Side-chain edits in a minibinder designed against chorismate mutase

The target was chorismate mutase, or a domain of it: MQNKPLSFSKRNLFALLLTLICTSLPAYAADSSQPGELINQRLGWMKDVAGSKAANHQPVEDLAQEKKVMASTLQLAQSQGIAPDSIKPFIQAQMDVAKAIQYRYRADWLSTPEKGWHPRPLDEVRTKISQLSTQIVEKIAQDLKAGAGHFPPAEAAFTDSLQQKNLKPADKQLLYKTLIQTHLSQ

The starting design was a 69-residue minibinder: MEAHKRFFRMLLRYLLKELPDPELAREFMRRLERAIREKETDDELVYAYIKIEREAREAIEAAAARARR

Co-folded model of the target and the binder:
């Protein structure tokens, strides 16, 4: 039987103090000015997705997976206080932009193979995309709850944060147009 | 430009081999050829292709579901 001596209660007091400090500091220091940086990070993994699908002779579109992503993302958004119908266009836009990037890479590689490059490990790719998908919804909810001055982001700031090789101006416009439709359930 | 058009034709022809309705398959190809003629930018064409492919895959899925019943 493992005993927890009196030093355990002192450790709990120090943990409470550190928790209070961490909750105040990380909430502000971790707050980016708007969701665009997280969206850009997620789009940066689309090269690896395209490469993995090309190597495995798989299509870019996976309709069954898209349906699952839409359902789980809407559930997350609702749990964060976002009206699901308001964010659904943005979730669809994210998936459509991701496919557009992947198609552009696949077409590029037909005429100019990228010898020596290979995708990052699929488990890492899937984990990062899943984490970023969650973080994007949470950031949108955070900014919506923070109110005026936090959401919507300025268009120039948002589009400037989106910088990927096969990401085009029309993609950025679609993402912004759909993003700003998002609102809280109330 | 022309490489992307050829690429989308190739992709859709390959996909439509899974569609059992040949009349519907020809209609999807006609839609792609119309988009190739009418879209002014490669960006517009990419999004037209995404829509066409989604609908084609939905049709293939529906046909597969009918075959299982």
């Amino acid at each position: 039987m493992q005993n927890k001596p009196l030093s355990f209660s002192k450790r709990n007091l120090f943990a409470l103090l550190l928790t209070l400090i961490c909750t105040s500091l990380p909430a502000y220091a971790a707050d980016s000015s708007q969701p665009g940086e997280l969206i850009n990070q997620r789009l940066g993994w689309m090269k690896d997705v395209a490469g993995s699908k090309a190597a495995n002779h798989q299509p870019v579109e996976d309709l069954a997976q898209e349906k699952k992503v839409m359902a789980s993302t809407l559930q997350l958004a609702q749990s964060q206080g976002i009206a699901p119908d308001s964010i659904k266009p943005f979730i669809q836009a994210q998936m459509d932009v991701a496919k557009a990037i992947q198609y552009r890479y696949r077409a590029d590689w037909l005429s100019t193979p990228e010898k020596g490059w290979h995708p990052r490990p699929l488990d890492e790719v899937r984990t990062k995309i899943s984490q970023l998908s969650t973080q994007i919804v949470e950031k949108i909810a955070q900014d919506l709850k923070a109110g005026a001055g936090h959401f919507p982001p300025a268009e120039a700031a948002f589009t400037d944060s989106l910088q990927q090789k096969n990401l085009k101006p029309a993609d950025k416009q679609l993402l912004y147009k759909t993003l700003i439709q998002t609102h809280l359930s109330q | 430009m022309e490489a992307h058009k050829r690429f989308f034709r190739m992709l859709l022809r390959y996909l439509l081999k899974e569609l059992p309705d040949p009349e519907l398959a020809r209609e999807f190809m006609r839609r792609l050829e119309r988009a190739i003629r009418e879209k002014e930018t490669d960006d517009e064409l990419v999004y037209a292709y995404i829509k066409i492919e989604r609908e084609a895959r939905e049709a293939i899925e529906a046909a597969a579901a009918r075959a299982r019943r």

The site was mostly helical and centred on the target's Asp96 to Ser111, where Ala100, Tyr103, Ala107 and Leu110 lay among the basic Lys99, Arg104 and Arg106. Target Pro59, Glu61, Leu63 and Lys67 formed one flank, and Lys168, Ala170, Asp171 and Leu174 another. The binder met this surface with its first and third helices.

Every structure and every verdict on binding here came from computation rather than measurement. Each candidate carried one edit to the template, meaning the best design up to that point, and was compared with it.

The first candidate, p.Asp43Gln in helix 3, was predicted to impair binding. Binder Asp43 had formed a salt bridge with target Arg104 and rested against target Lys168. Glutamine removed the charge and lengthened the side chain, but the complex could not be modelled reliably, so the contacts did not show which change mattered.

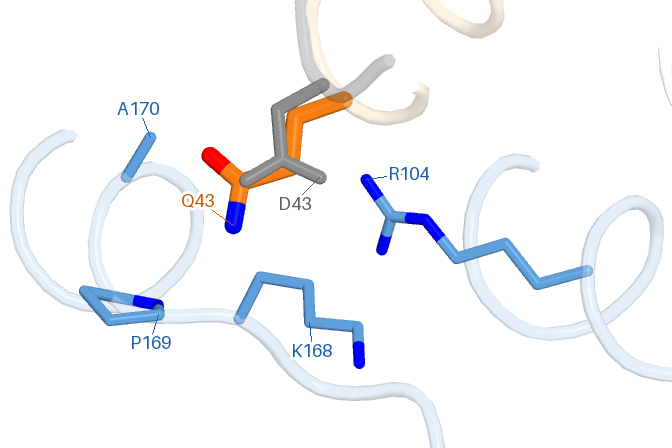
The p.Asp43Gln edit, with the old side chain in gray, the new one in orange, and target Arg104, Lys168 and Ala170 in blue. The close-ups each come from a single predicted structure, whose polar contacts are dashed; the text counts only contacts that most of the models share.

With p.Phe7Arg in helix 1, predicted affinity decreased. The phenyl ring had lain across target Arg106, Ala107 and Leu110, whereas the arginine candidate found no dependable placement. A positive charge was probably ill suited to a nonpolar patch bordered by another arginine.

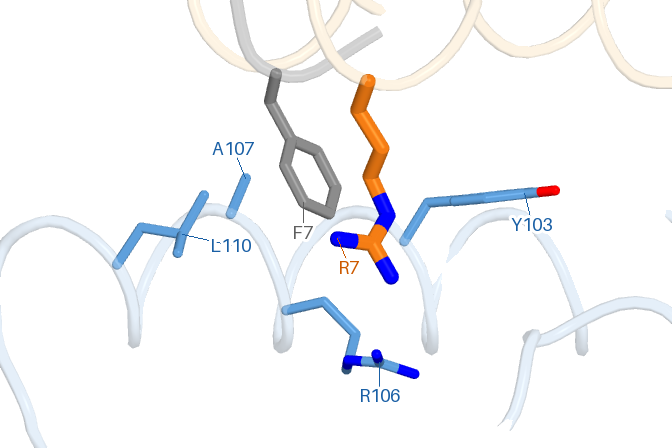
The p.Phe7Arg edit beside target Tyr103, Arg106, Ala107 and Leu110.

Predicted binding was essentially unchanged by p.Leu11Met, a turn further along helix 1. Leucine had touched target Tyr103, while methionine reached target Pro59 instead, and binder Phe7 picked up contact with Tyr103. One nonpolar contact seemed to have been traded for another, and the starting design remained the template.

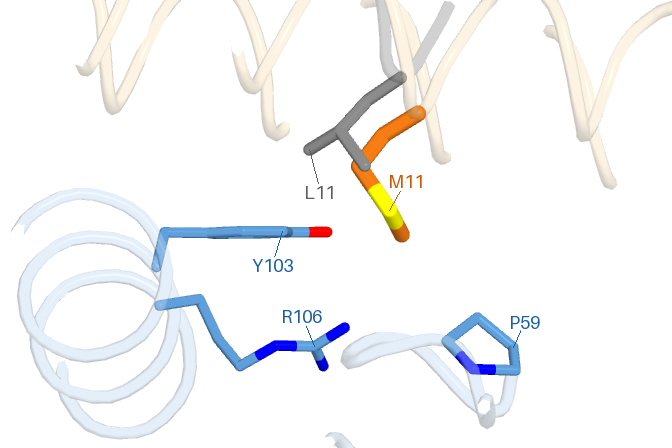
The p.Leu11Met edit with target Pro59, Tyr103 and Arg106.

The edit p.Ile50Trp, in helix 3, was computed to be strongly unfavorable. Isoleucine had sat at the centre of the site, among target Asp96, Lys99, Ala100 and Tyr103. No trustworthy arrangement emerged with tryptophan, plausibly because its indole was too bulky for the space between the helices.

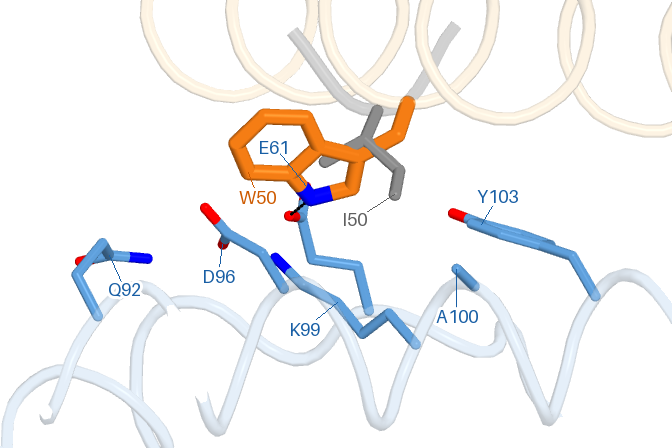
The p.Ile50Trp edit among target Asp96, Lys99, Ala100 and Tyr103.

One turn earlier on that helix, p.Tyr47Lys underperformed in silico by a wide margin. Tyrosine had leaned on target Asp96 and Leu174 and hydrogen bonded to target Asp171. Lysine might seem a natural partner for those aspartates, but its binding mode was left uncertain. The broad ring and its hydroxyl probably offered something a flexible cation could not.

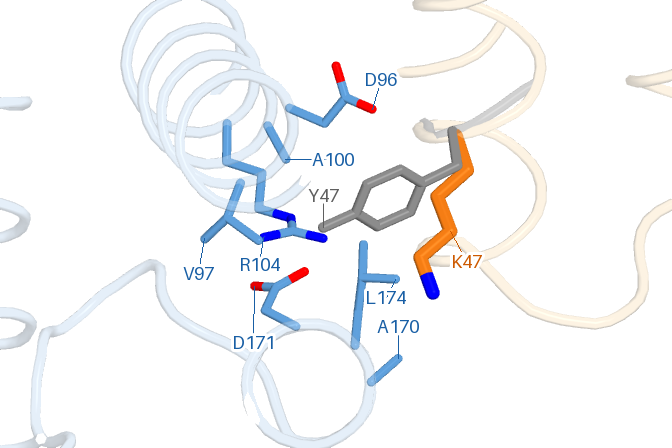
The p.Tyr47Lys edit, overlaid on the template's pose, with target Asp96, Asp171 and Leu174.

At the same position, p.Tyr47Arg sharply reduced predicted binding. Arginine has a flat, hydrogen-bonding tip, yet it too gave no reliable complex. Together, the two candidates suggested that positive charge could not replace an aromatic ring that both covered target Leu174 and presented a hydroxyl to Asp171.

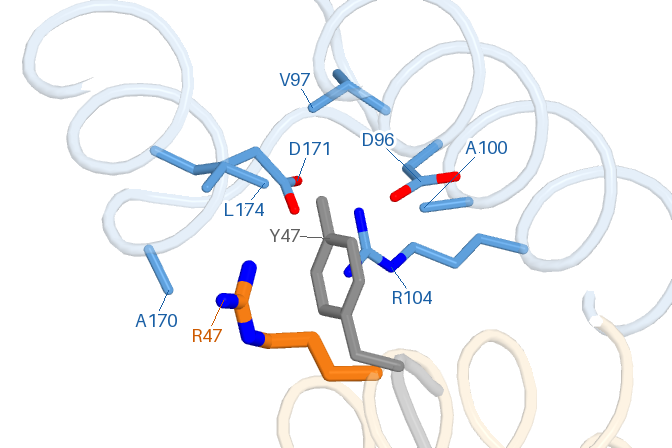
The p.Tyr47Arg edit near target Asp96, Arg104, Asp171 and Leu174.

Predicted affinity increased greatly with p.Asp43Ser, and this candidate became the template. Serine hydrogen bonded to target Arg104, replacing the aspartate's salt bridge and its contact with target Lys168. The neighbouring binder Asp42 now paired with Arg104, and binder Glu53 was no longer close to the like charge of target Glu61. Given the glutamine result, losing the charge was unlikely to be the whole explanation. A small polar residue may have fitted better while letting its neighbour supply the ion pair.

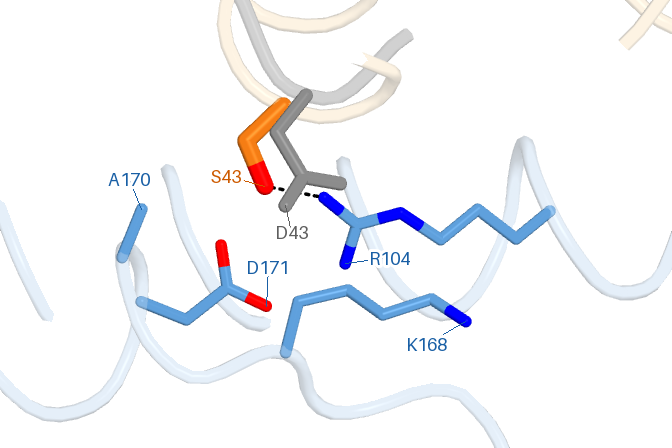
The p.Asp43Ser edit with target Arg104, Lys168, Ala170 and Asp171.

Back in helix 1, p.Phe7Leu was predicted to improve binding and was carried forward with Ser43. Leucine kept the contacts with target Arg106 and Ala107 but gave up Leu110, which binder Arg6 now touched. Elsewhere, the salt bridge from binder Asp42 disappeared and binder Glu53 moved against target Glu61. These mixed changes did not clearly explain the gain, although a compact nonpolar residue may have suited this patch better than either phenylalanine or arginine.

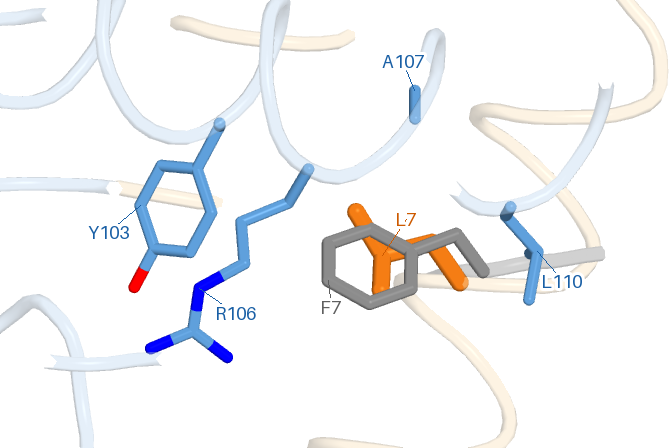
The p.Phe7Leu edit facing target Tyr103, Arg106, Ala107 and Leu110.

The candidate with p.Ser43Met underperformed the template in silico. Methionine lay against target Lys168 and Ala170 but made no hydrogen bond to Arg104, and binder Tyr47 lost its packing against target Asp171. Added contacts, including binder Leu7 with target Tyr103 and Leu110, apparently did not compensate. As with glutamine, the result pointed to a preference for a short polar side chain here.

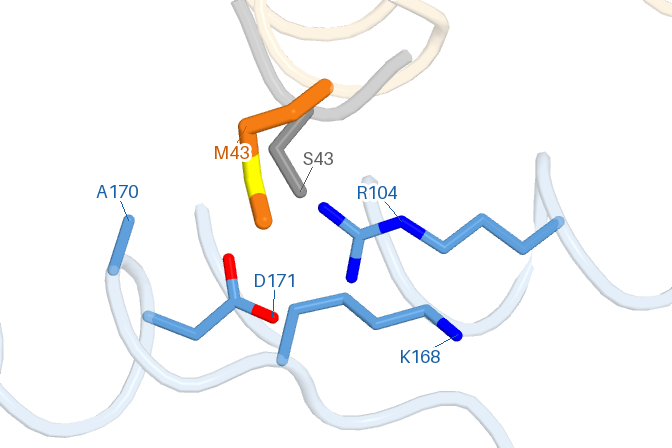
The p.Ser43Met edit beside target Arg104, Lys168 and Ala170.

Near the start of helix 1, p.Ala3Asn left predicted affinity about where it was. Alanine had touched target Ala107. Asparagine kept that contact and added hydrogen bonds to the Ala107 backbone and to target Ser111. At the rim of an interface, such bonds may only repay the cost of displacing water. The template kept Ala3.

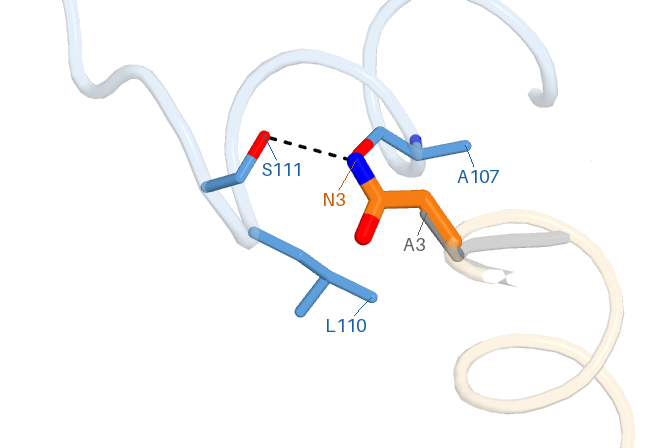
The p.Ala3Asn edit with target Ala107, Leu110 and Ser111.

In helix 3, p.Tyr49Phe was computed to be roughly neutral and was not adopted. Both rings rested against target Tyr103, which suggested that the binder's hydroxyl contributed little at this position.

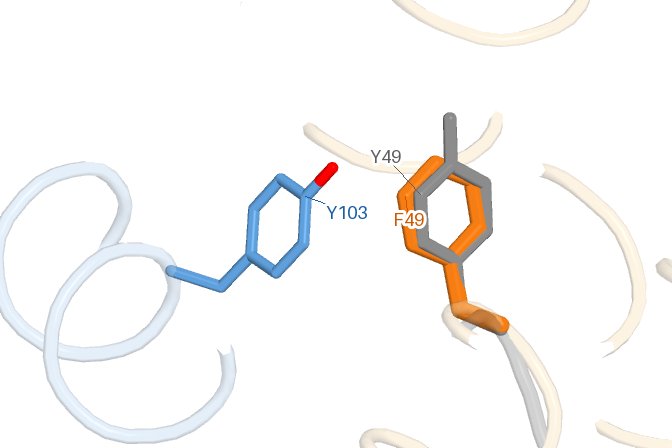
The p.Tyr49Phe edit next to target Tyr103.

The adjacent edit p.Ile50Leu was predicted to impair binding severely. Leucine still met target Lys99 and Tyr103 but lost Asp96 and Ala100. A new hydrogen bond from binder Arg57 to the backbone of target Glu61 did not rescue it. Leucine and isoleucine are isomers, so shape was the likely cause: isoleucine branches nearer the backbone and may have filled the space over target Ala100 in a way that neither leucine nor tryptophan could.

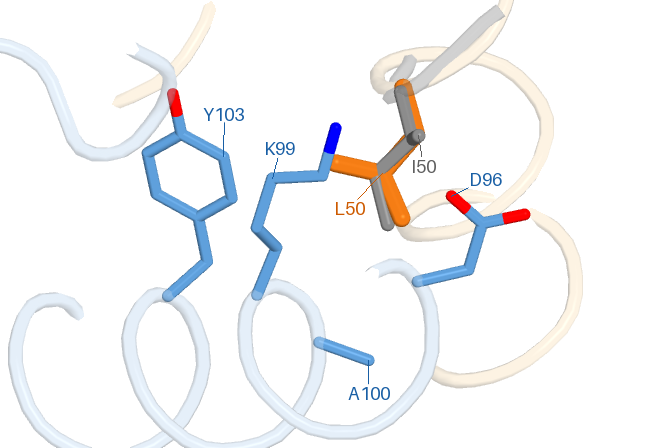
The p.Ile50Leu edit among target Asp96, Lys99, Ala100 and Tyr103.

With p.Asp42Glu, also in helix 3, the candidate outperformed the template in silico and replaced it. Aspartate had made no consistent target contact in that template. Glutamate just grazed target Arg104 and Lys168, and binder His4 gained contact with Arg104. The extra methylene may have brought the negative charge nearer those basic residues, though such light contacts left the explanation tentative.

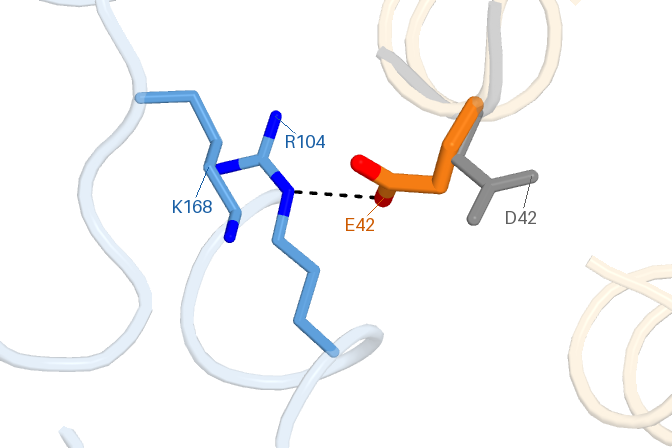
The p.Asp42Glu edit with target Arg104 and Lys168.

Predicted affinity decreased steeply with p.Phe8Met in helix 1. Methionine touched target Tyr103 as phenylalanine had, but the surrounding contacts shifted. Binder His4 and Leu7 moved onto Tyr103 while binder Tyr49 left it, and binder Ala3 and His4 lost target Ala107 and Arg104, respectively. The rigid ring may have helped hold both binder helices in register around the target's tyrosine.

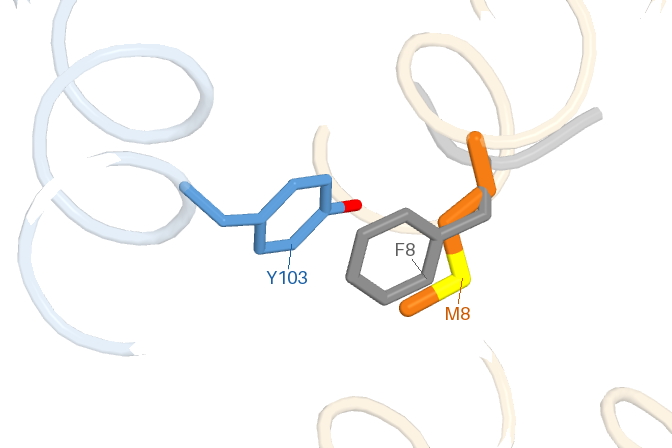
The p.Phe8Met edit next to target Tyr103.

The helix 1 edit p.Arg6Lys made no appreciable difference to predicted binding. Arginine had only brushed target Leu110 and Ser111, and lysine made no lasting contact, as might be expected of a peripheral position. Arg6 stayed in the template.

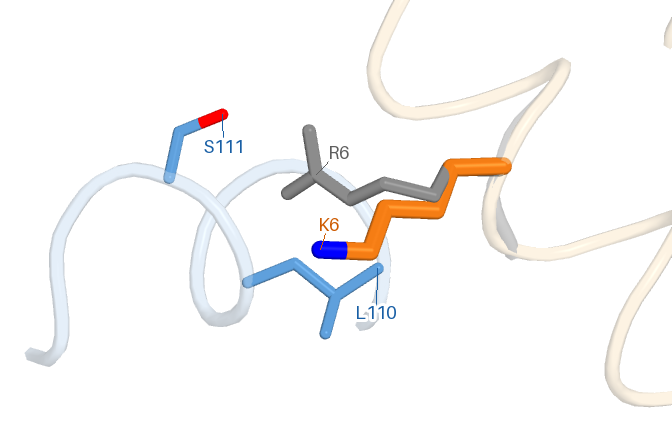
The p.Arg6Lys edit near target Leu110 and Ser111.

The best design overall combined p.Phe7Leu, p.Asp42Glu and p.Asp43Ser. Its interface was modelled with confidence, and its predicted binding was much improved over the start.

Its sequence was: MEAHKRLFRMLLRYLLKELPDPELAREFMRRLERAIREKETESELVYAYIKIEREAREAIEAAAARARR

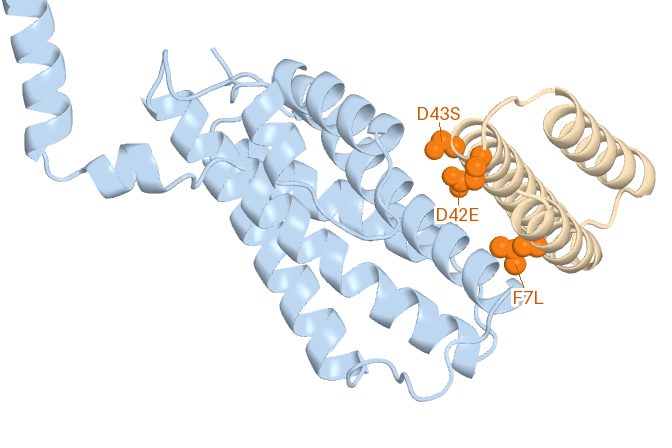
The whole final complex, with the target in pale blue, the binder in pale orange, and binder Leu7, Glu42 and Ser43 as orange spheres.

Against this target, the predictions favored a closely fitted nonpolar centre: binder Ile50 over target Ala100 and Tyr103, binder Tyr47 spanning target Leu174 and Asp171, and the ring of binder Phe8 against target Tyr103. Around that centre, they preferred a compact hydrophobe at binder position 7, a small hydrogen-bonding residue at 43 and the longer acidic side chain at 42, the last two facing target Arg104. Binder Arg54, Arg57 and Glu61 formed modelled salt bridges with target Asp96, Glu61 and Lys67, respectively, but no edit tested their importance.

The substitutions tried at binder positions 3, 6, 11 and 49 were tolerated without computed gain. The predictions disfavored positive charge at 7 or 47, long side chains at 43, methionine in place of the ring at 8, and either added bulk or altered branching at 50.